Engineer: The target is a DUF4224 domain-containing protein from Dyella sp.

Target sequence: MIHDALITADELAQVTGYDQDAALKRALTQAGIRWFPGKNGRPWTTISLINAAGGLKVLAQNDDGLYQGNIL

Starting antibody Fv, numbered sequentially along each chain: VH: QVQLQQPGAELVKPGASVKMSCKASGYTISSYGITWVKQRPGQGLEWIGDIYIEYDVINYNEKFKSKATLTVDTSSSTAYMQLRSLTSEDSAVYYCARLDTGGKGSPYAMDYWGQGTSVTVSS VL: DIVLTQSPVSLAVSLGQRATISCRASESVVNEYLKRLYWYQQKPGQAPKLLIYRVSNLESGIPARFSGSGSRTDFTLTIHPVEADDVATYYCQQGFVLPVTFGGGTKLEIK

Computed backbone of the complex, before any changes:
Amino acid sequence: MIHDALITADELAQVTGYDQDAALKRALTQAGIRWFPGKNGRPWTTISLINAAGGLKVLAQNDDGLYQGNIL
Amino acid sequence: QVQLQQPGAELVKPGASVKMSCKASGYTISSYGITWVKQRPGQGLEWIGDIYIEYDVINYNEKFKSKATLTVDTSSSTAYMQLRSLTSEDSAVYYCARLDTGGKGSPYAMDYWGQGTSVTVSS
Amino acid sequence: DIVLTQSPVSLAVSLGQRATISCRASESVVNEYLKRLYWYQQKPGQAPKLLIYRVSNLESGIPARFSGSGSRTDFTLTIHPVEADDVATYYCQQGFVLPVTFGGGTKLEIK
């Protein structure tokens, strides 16, 4: 896929509110969002991979499935 | 103080290759991305591609995929772009810029720019 | 590819007045969690300089007379009051869909 915009660990932390890398990785994994470790193990993903899992709302599914995080 | 240093000019012959440098100082190059932008005289800005060193990701604009090769030498804090098979259409100013992957959450914001390398392909 | 269309192509504004520059995207450059629309200033003979990130956030060191606004596909850069130092070409840029693209530019002059 040639149109796959990157989302960084810092961006994900700000959007989701998970300010620890370990918690962020666990949340992404539990939500079915594919992610990758960077050079220092920091997670990153793409807009396409989040969309494939059903969007960021899957991270808030313990709240009725509605996304309530920050918008960057 | 963040700076990206580029050579000012390159004069090259058609068909040749040129490899230009972008030396980063005032920050840790491996913690940010580096992107390259083309600007022909009197024209707008065109994205060539980028490298996100921390994530080991390289992206190319499909238009430039067969023209440009992007690399980084972290030990010298220098990013490079090689342009191959040069033609008059490649005569332009080429900028490198830092991509913000830090606390501003804007991985495609180009927050610091080099002053550009003017490439002239002589016919 | 997302096409960014800026208007006007050029404008002349009196010192102290308001300049308004439009950027329209062919597809949304925002979603529920991201805004990836940026503004740059380029003075003649110089590299571009980041002014605004994520639609409306002022970059460090940029005067408060610059501001950004907009949503989905319609975005605006506002300069008020305009000063002589603002003579430049202004570009919008998106990073929502690869390839990264820029608008065609808007040249600001003092009349």
């Amino acid at each position: 896929m040639i149109h796959d915009a990157l989302i960084t660990a810092d961006e994900l932390a700000q959007v989701t509110g998970y300010d620890q890398d370990a918690a962020l990785k666990r949340a992404l994994t539990q939500a079915g969002i594919r992610w990758f470790p960077g050079k220092n193990g920091r997670p990153w993903t793409t807009i396409s991979l989040i969309n494939a899992a059903g969007g960021l709302k899957v991270l808030a599914q313990n709240d009725d499935g509605l996304y309530q995080g920050n918008i960057l | 103080q963040v700076q990206l240093q580029q050579p000012g000019a390159e004069l090259v012959k058609p068909g040749a290759s040129v490899k230009m440098s972008c030396k980063a100082s005032g920050y840790t190059i491996s913690s940010y991305g580096i992107t390259w932008v083309k600007q022909r005289p009197g024209q707008g800005l065109e994205w060539i591609g980028d490298i996100y060193i921390e994530y080991d990701v390289i992206n190319y604009n499909e238009k430039f995929k067969s023209k440009a090769t992007l690399t980084v030498d972290t030990s010298s804090s220098t990013a490079y772009m090689q342009l191959r098979s040069l033609t008059s259409e490649d005569s332009a100013v080429y900028y490198c810029a830092r991509l913000d992957t830090g606390g501003k959450g804007s991985p495609y914001a180009m927050d610091y720019w080099g002053q550009g390398t003017s490439v002239t392909v002589s016919s | 590819d997302i096409v960014l269309t800026q208007s006007p192509v050029s404008l002349a504004v009196s010192l102290g007045q308001r300049a308004t520059i439009s950027c329209r995207a062919s597809e949304s450059v925002v979603n529920e969690y991201l805004k990836r629309l940026y503004w740059y200033q380029q003075k003649p003979g110089q590299a571009p300089k980041l002014l605004i990130y994520r639609v409306s956030n002022l970059e460090s060191g940029i005067p408060a007379r610059f501001s950004g606004s907009g949503s989905r596909t319609d975005f605006t850069l506002t300069i008020h009051p305009v000063e002589a130092d603002d003579v430049a070409t202004y570009y919008c840029q998106q990073g929502f869909v690869l390839p990264v693209t820029f608008g065609g530019g808007t040249k600001l002059e003092i009349k």

Analyst: All structures and binding effects here are computed predictions, not measurements.

Engineer: Is the heavy Y52E/light F96L variant predicted to bind worse?

Analyst: Yes, far worse, with no reliable pose. In the starting design, our incumbent, heavy Tyr52 in CDR-H2 rests on target Leu6, and light Phe96 in CDR-L3 on target Ile47. Both hydrophobic contacts may suffer, but the edits can't be separated.

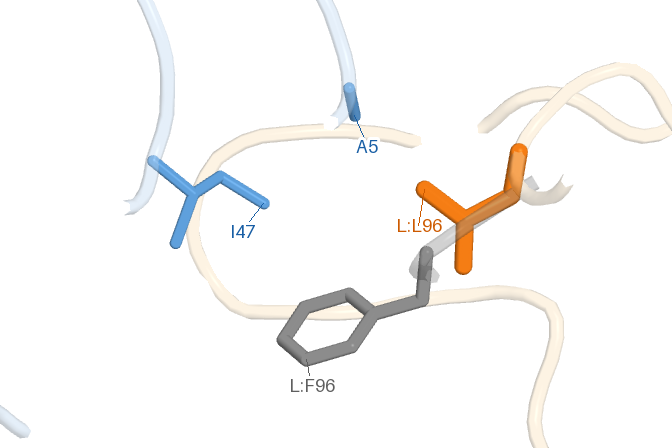
Light F96L near target Ala5 and Ile47, with the old side chain gray, the new one orange and target residues blue. Throughout, dashed lines are the polar contacts of just the one model drawn; the text goes by what most predictions agree on, which may be fewer bonds.

Engineer: Should heavy E54F/light F96W be avoided?

Analyst: Yes, predicted binding drops sharply, and the pose is uncertain. Heavy Glu54 in CDR-H2 shares a backbone hydrogen bond with target Lys39. Losing its charge or crowding target Ile47 with tryptophan could be responsible.

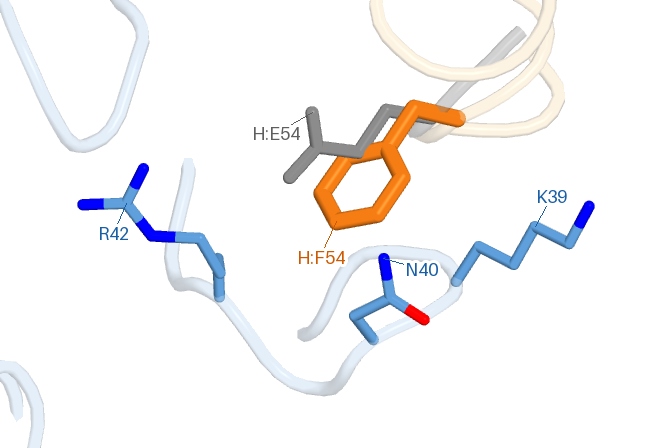
Heavy E54F, laid onto the incumbent's pose, near target Lys39, Asn40 and Arg42.

Engineer: Where does heavy G103K land relative to the incumbent?

Analyst: Above it in predicted binding, so it takes over. This CDR-H3 position trades a backbone hydrogen bond to target Gln14 for a salt bridge with target Asp10, while heavy Glu54 gains one with target Arg42. The two pairs apparently outweigh the like charges they bring together.

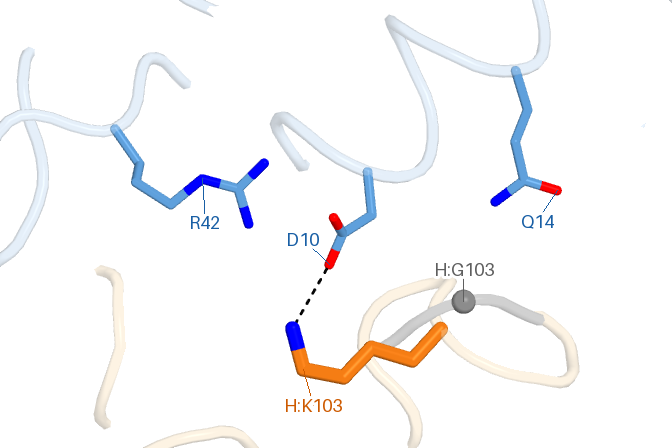
Heavy G103K with target Asp10, Gln14 and Arg42.

Engineer: Is the effect of heavy Y55T/P107R on affinity positive, negative or null?

Analyst: Strongly negative in the prediction, with no dependable pose. Heavy Tyr55 in CDR-H2 covers target Thr8, Ala9, Arg42 and Trp44 and hydrogen-bonds to Ala9's backbone, a reach threonine lacks. Arginine may also fit poorly where heavy Pro107 in CDR-H3 meets target Glu11.

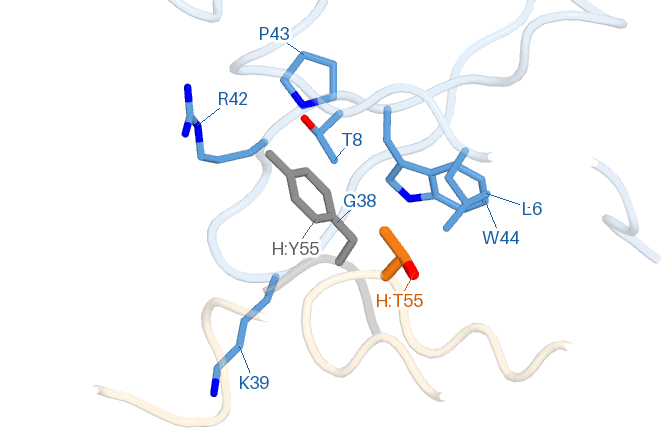
Heavy Y55T with target residues including Thr8, Arg42 and Trp44.

Engineer: Would heavy Y52L/Y108F help or hurt?

Analyst: Hurt, as modelled. Both positions still touch target Leu6, but heavy Phe108 in CDR-H3 loses the tyrosine's hydrogen bond to Leu6's backbone and its contact with target Ala5. The missing hydroxyl may matter, though the smaller heavy Leu52 could contribute.

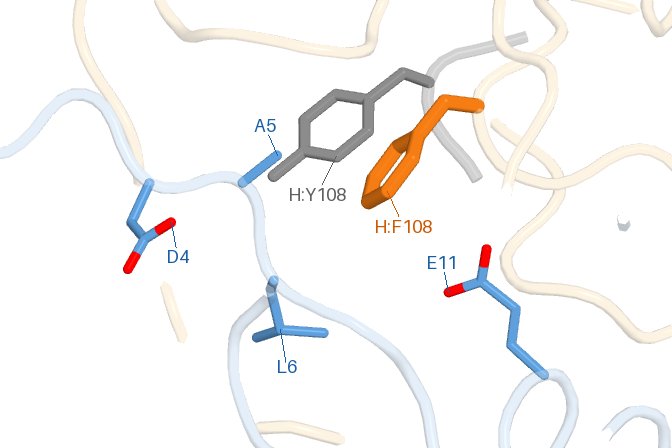
Heavy Y108F with target Asp4, Ala5, Leu6 and Glu11.

Engineer: Claim: heavy P107V/A109L binds better than the incumbent. Agree or disagree?

Analyst: Agree, it's predicted to, and both edits carry forward. Proline contacts only target Glu11; heavy Val107 adds target Leu6 and Thr8, plus a backbone hydrogen bond to Glu11, plausibly through the amide hydrogen proline lacks. Heavy 109 makes no lasting target contact before or after, so its share is unknown.

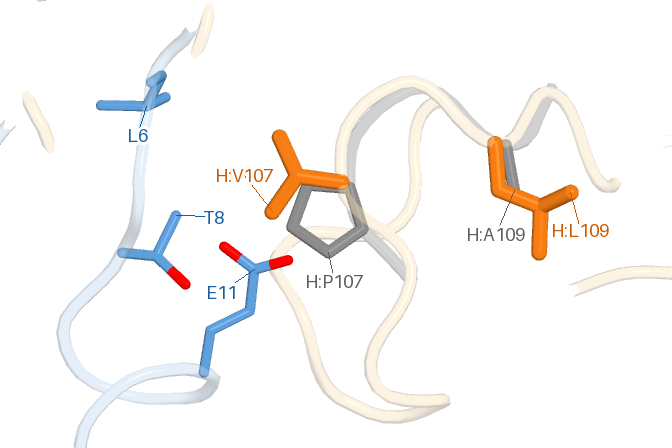
Heavy P107V/A109L with target Leu6, Thr8 and Glu11.

Engineer: Is the heavy Y52F/N59R variant going to bind worse?

Analyst: No, about equally by prediction, so the incumbent stays. Heavy Phe52 keeps target Leu6. In CDR-H2, heavy Arg59 reaches where asparagine doesn't, hydrogen-bonding to the backbone of target Ile2 and Asp4 and lying against His3. Heavy Thr101 loses a hydrogen bond to target Asp10, perhaps offsetting that gain.

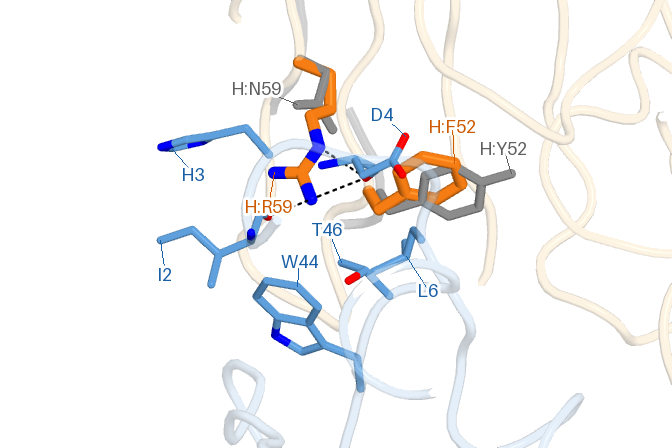
Heavy Y52F/N59R with target residues including Ile2, His3, Asp4 and Leu6.

Engineer: Should heavy N59R/G105T be avoided?

Analyst: No, it boosts predicted binding and becomes the incumbent. Heavy Arg59 makes the same contacts, now with heavy Tyr52 retained. In CDR-H3, heavy Thr105 settles against target Gln14, which glycine only grazes. The added contacts seem to outweigh a few lost elsewhere, but neither edit earns sole credit.

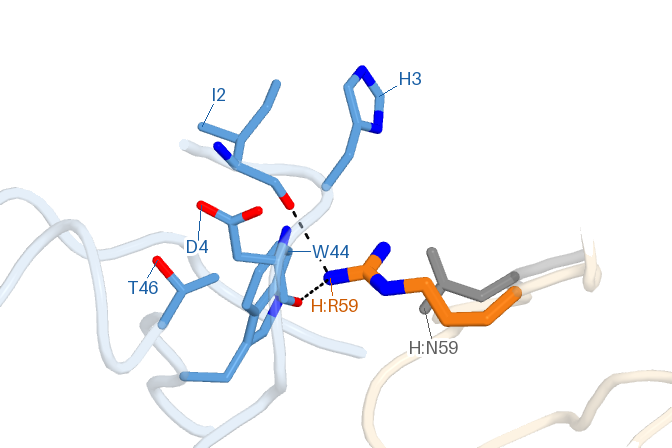
Heavy N59R with target Ile2, His3, Asp4, Trp44 and Thr46.

Engineer: Where does heavy T105N/V107F land in this step?

Analyst: Far below the incumbent, as computed. Heavy Asn105 still meets target Gln14, but heavy Phe107 loses valine's packing and hydrogen bond with target Glu11. Heavy Lys103's salt bridge also goes, suggesting the ring displaces the loop, though asparagine may contribute.

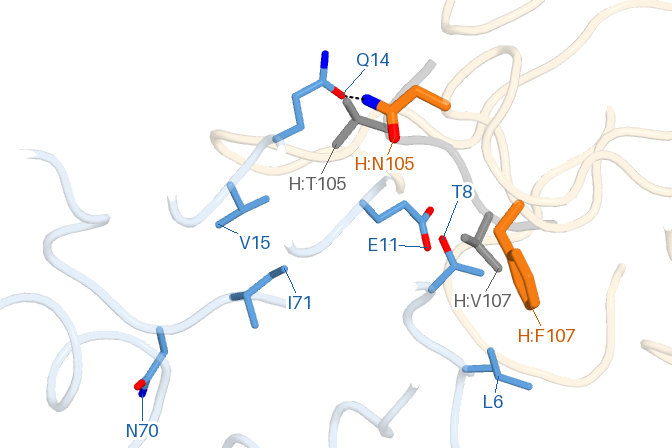
Heavy T105N/V107F with target residues including Leu6, Thr8, Glu11 and Gln14.

Engineer: Is the effect of heavy V107W alone positive, negative or null?

Analyst: Negative: predicted affinity plunges, and no credible pose emerges. The space valine occupies by target Leu6 and Glu11 is probably too tight for a large ring.

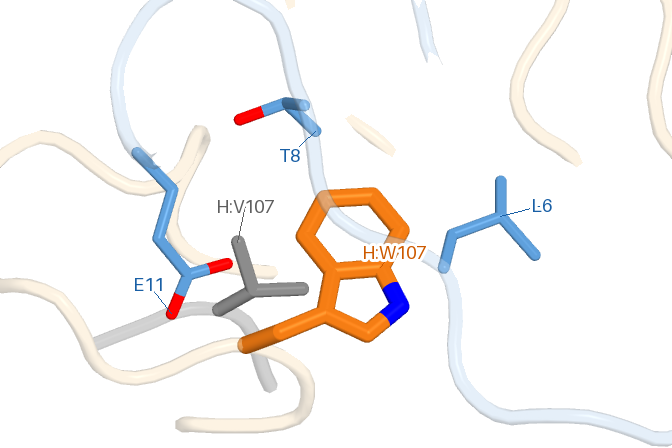
Heavy V107W with target Leu6, Thr8 and Glu11.

Engineer: Would light N31W help or hurt the interaction?

Analyst: It's predicted to hurt. Asparagine in CDR-L1 only skims the target, whereas tryptophan lies against target Ile47, Ile50, Asn51 and Leu56. But light Tyr33 loses target Ile50, light Lys35 loses target Leu72, and heavy Val107 loses target Leu6. The ring seems to gain its contacts at the expense of established ones.

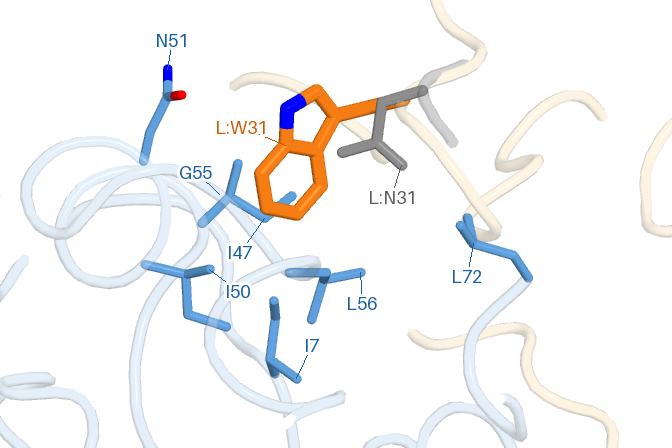
Light N31W with target residues including Ile47, Ile50, Asn51 and Leu56.

Engineer: Claim: heavy K103R/light L98K beats the incumbent. Agree or disagree?

Analyst: Disagree; its predicted binding is far worse, with no trustworthy pose. Arginine keeps the charge that pairs with target Asp10, but changes its shape. Lysine puts a charge where light Leu98 in CDR-L3 rests on target Asp4 and Ala5. Either could be the cause.

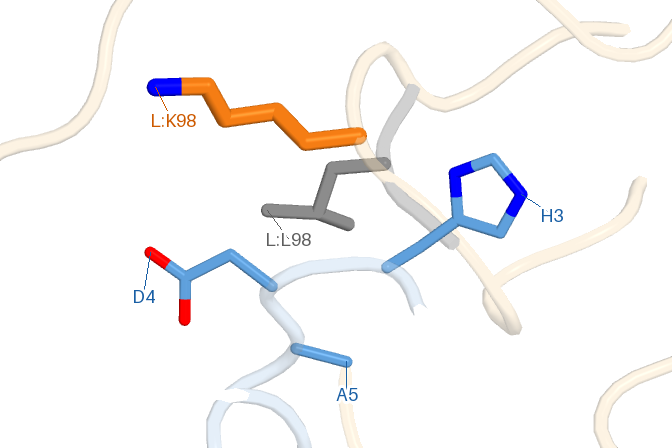
Light L98K with target His3, Asp4 and Ala5.

Engineer: Is the heavy Y55L/light L34N variant expected to bind worse?

Analyst: Yes, much worse. Heavy Leu55 keeps only target Trp44 of tyrosine's partners, and heavy Glu54 loses its salt bridge. Light Leu34 in CDR-L1 nestles against target Ile7, Glu11 and Ile47, while polar asparagine hardly makes contact. Both sites lose packing, so both may contribute.

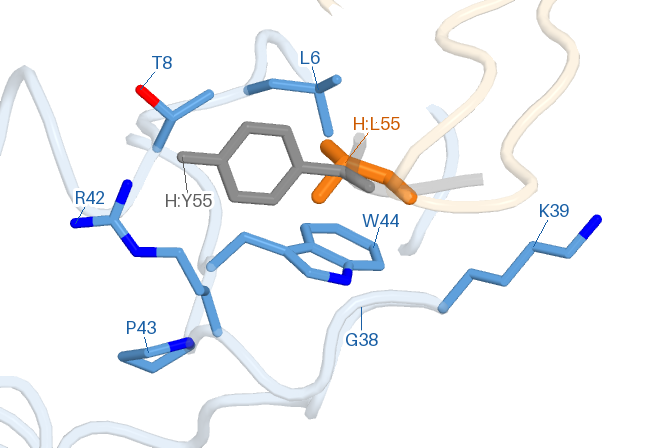
Heavy Y55L with target residues including Thr8, Arg42 and Trp44.

Engineer: Should heavy R59K/light F96Y be avoided?

Analyst: Yes, modelled binding drops. Heavy Lys59 keeps the hydrogen bond to target Ile2 but loses His3 and Asp4, probably because one amine can't span what arginine's guanidinium does. Light Tyr96 still meets target Ile47, though its hydroxyl may carry a cost.

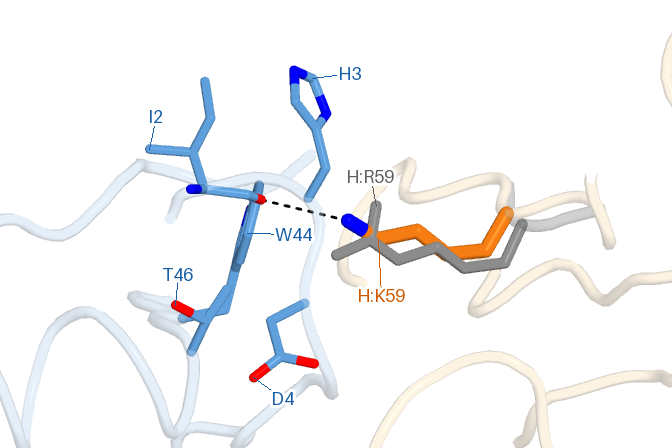
Heavy R59K with target Ile2, His3, Asp4, Trp44 and Thr46.

Engineer: Where does heavy S106R land relative to the incumbent?

Analyst: Far below it in the prediction. This CDR-H3 serine brushes target Glu11, yet arginine finds no stable partner. Heavy Val107 loses target Leu6, and heavy Arg59 loses target Ile2 and His3, so the bulk may shift the fit.

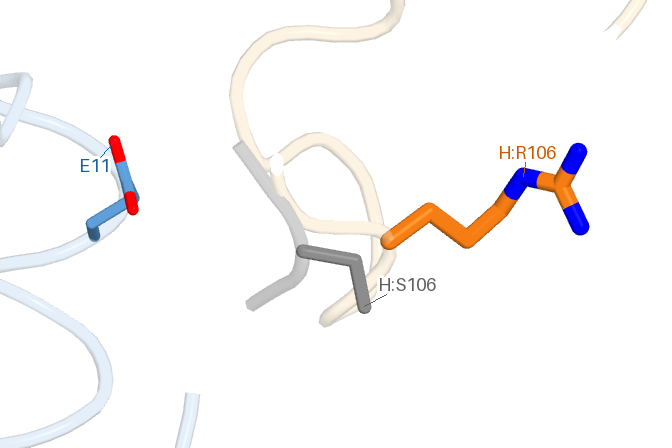
Heavy S106R near target Glu11.

Engineer: Is the effect of heavy R59N/V107P positive, negative or null?

Analyst: Strongly negative for computed affinity. With both starting residues back, heavy Asn59 scarcely reaches target Asp4, and heavy Pro107 loses target Leu6 and the hydrogen bond to target Glu11. That supports arginine and valine together without ranking them.

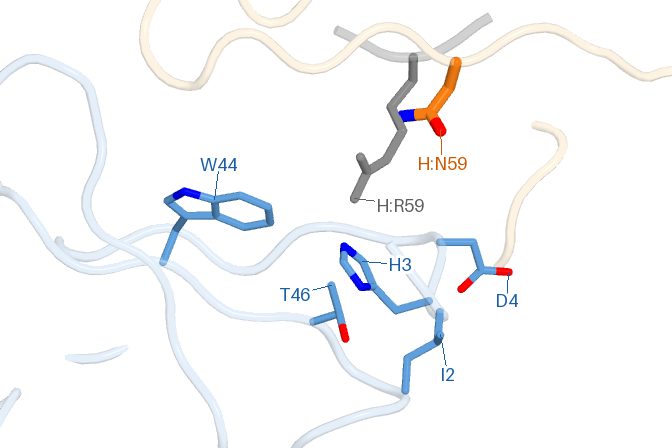
Heavy R59N with target Ile2, His3, Asp4, Trp44 and Thr46.

Engineer: Would light L98Q help or hurt?

Analyst: Hurt badly, by prediction. Glutamine only grazes target Asp4 and Ala5, where leucine packs, and heavy Thr105 loses target Gln14. The site seems to need a nonpolar side chain, which also fits the earlier lysine result.

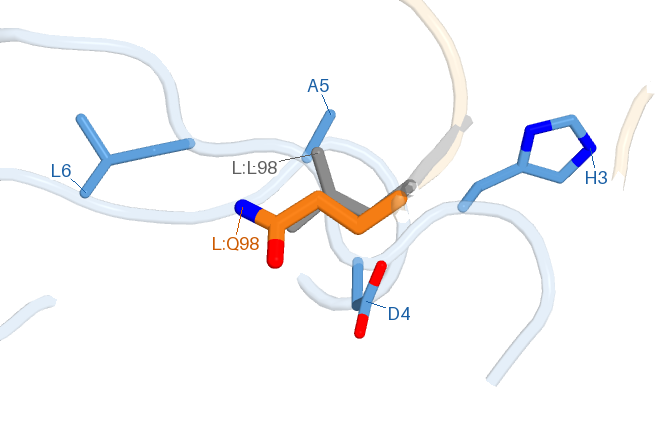
Light L98Q with target His3, Asp4, Ala5 and Leu6.

Engineer: Which design is best overall?

Analyst: The one carrying heavy N59R/G103K/G105T/P107V/A109L, with the light chain unchanged. It's predicted to bind far better than the start, through a confidently modelled interface.

Final sequences: VH: QVQLQQPGAELVKPGASVKMSCKASGYTISSYGITWVKQRPGQGLEWIGDIYIEYDVIRYNEKFKSKATLTVDTSSSTAYMQLRSLTSEDSAVYYCARLDTGKKTSVYLMDYWGQGTSVTVSS VL: DIVLTQSPVSLAVSLGQRATISCRASESVVNEYLKRLYWYQQKPGQAPKLLIYRVSNLESGIPARFSGSGSRTDFTLTIHPVEADDVATYYCQQGFVLPVTFGGGTKLEIK

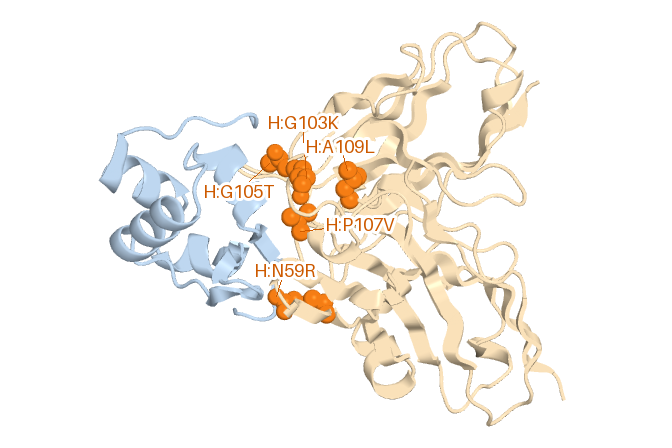
The final complex, with the target pale blue, the binder pale orange and side chains that differ from the start as orange spheres.

Engineer: What does this target want from a binder?

Analyst: The predictions favor close packing and backbone hydrogen bonds along target Ile2 to Gln14. That means long, branching arginine at heavy 59, compact valine at heavy 107, threonine at heavy 105 and tyrosines at heavy 52, 55 and 108. They favor charge pairs too: heavy Lys103 with target Asp10, heavy Glu54 with target Arg42, and light Arg36 with target Glu11. The light chain supplies hydrophobic cover through Tyr33, Leu34 and Phe96 around target Ile47 and Ile50, and through Leu98 at target Ala5.

Single edits argue against arginine at heavy 106, tryptophan at heavy 107 or light 31, and glutamine at light 98. Shrinking heavy Tyr55 or making light Leu34 polar also looks costly, though that evidence comes only from paired edits.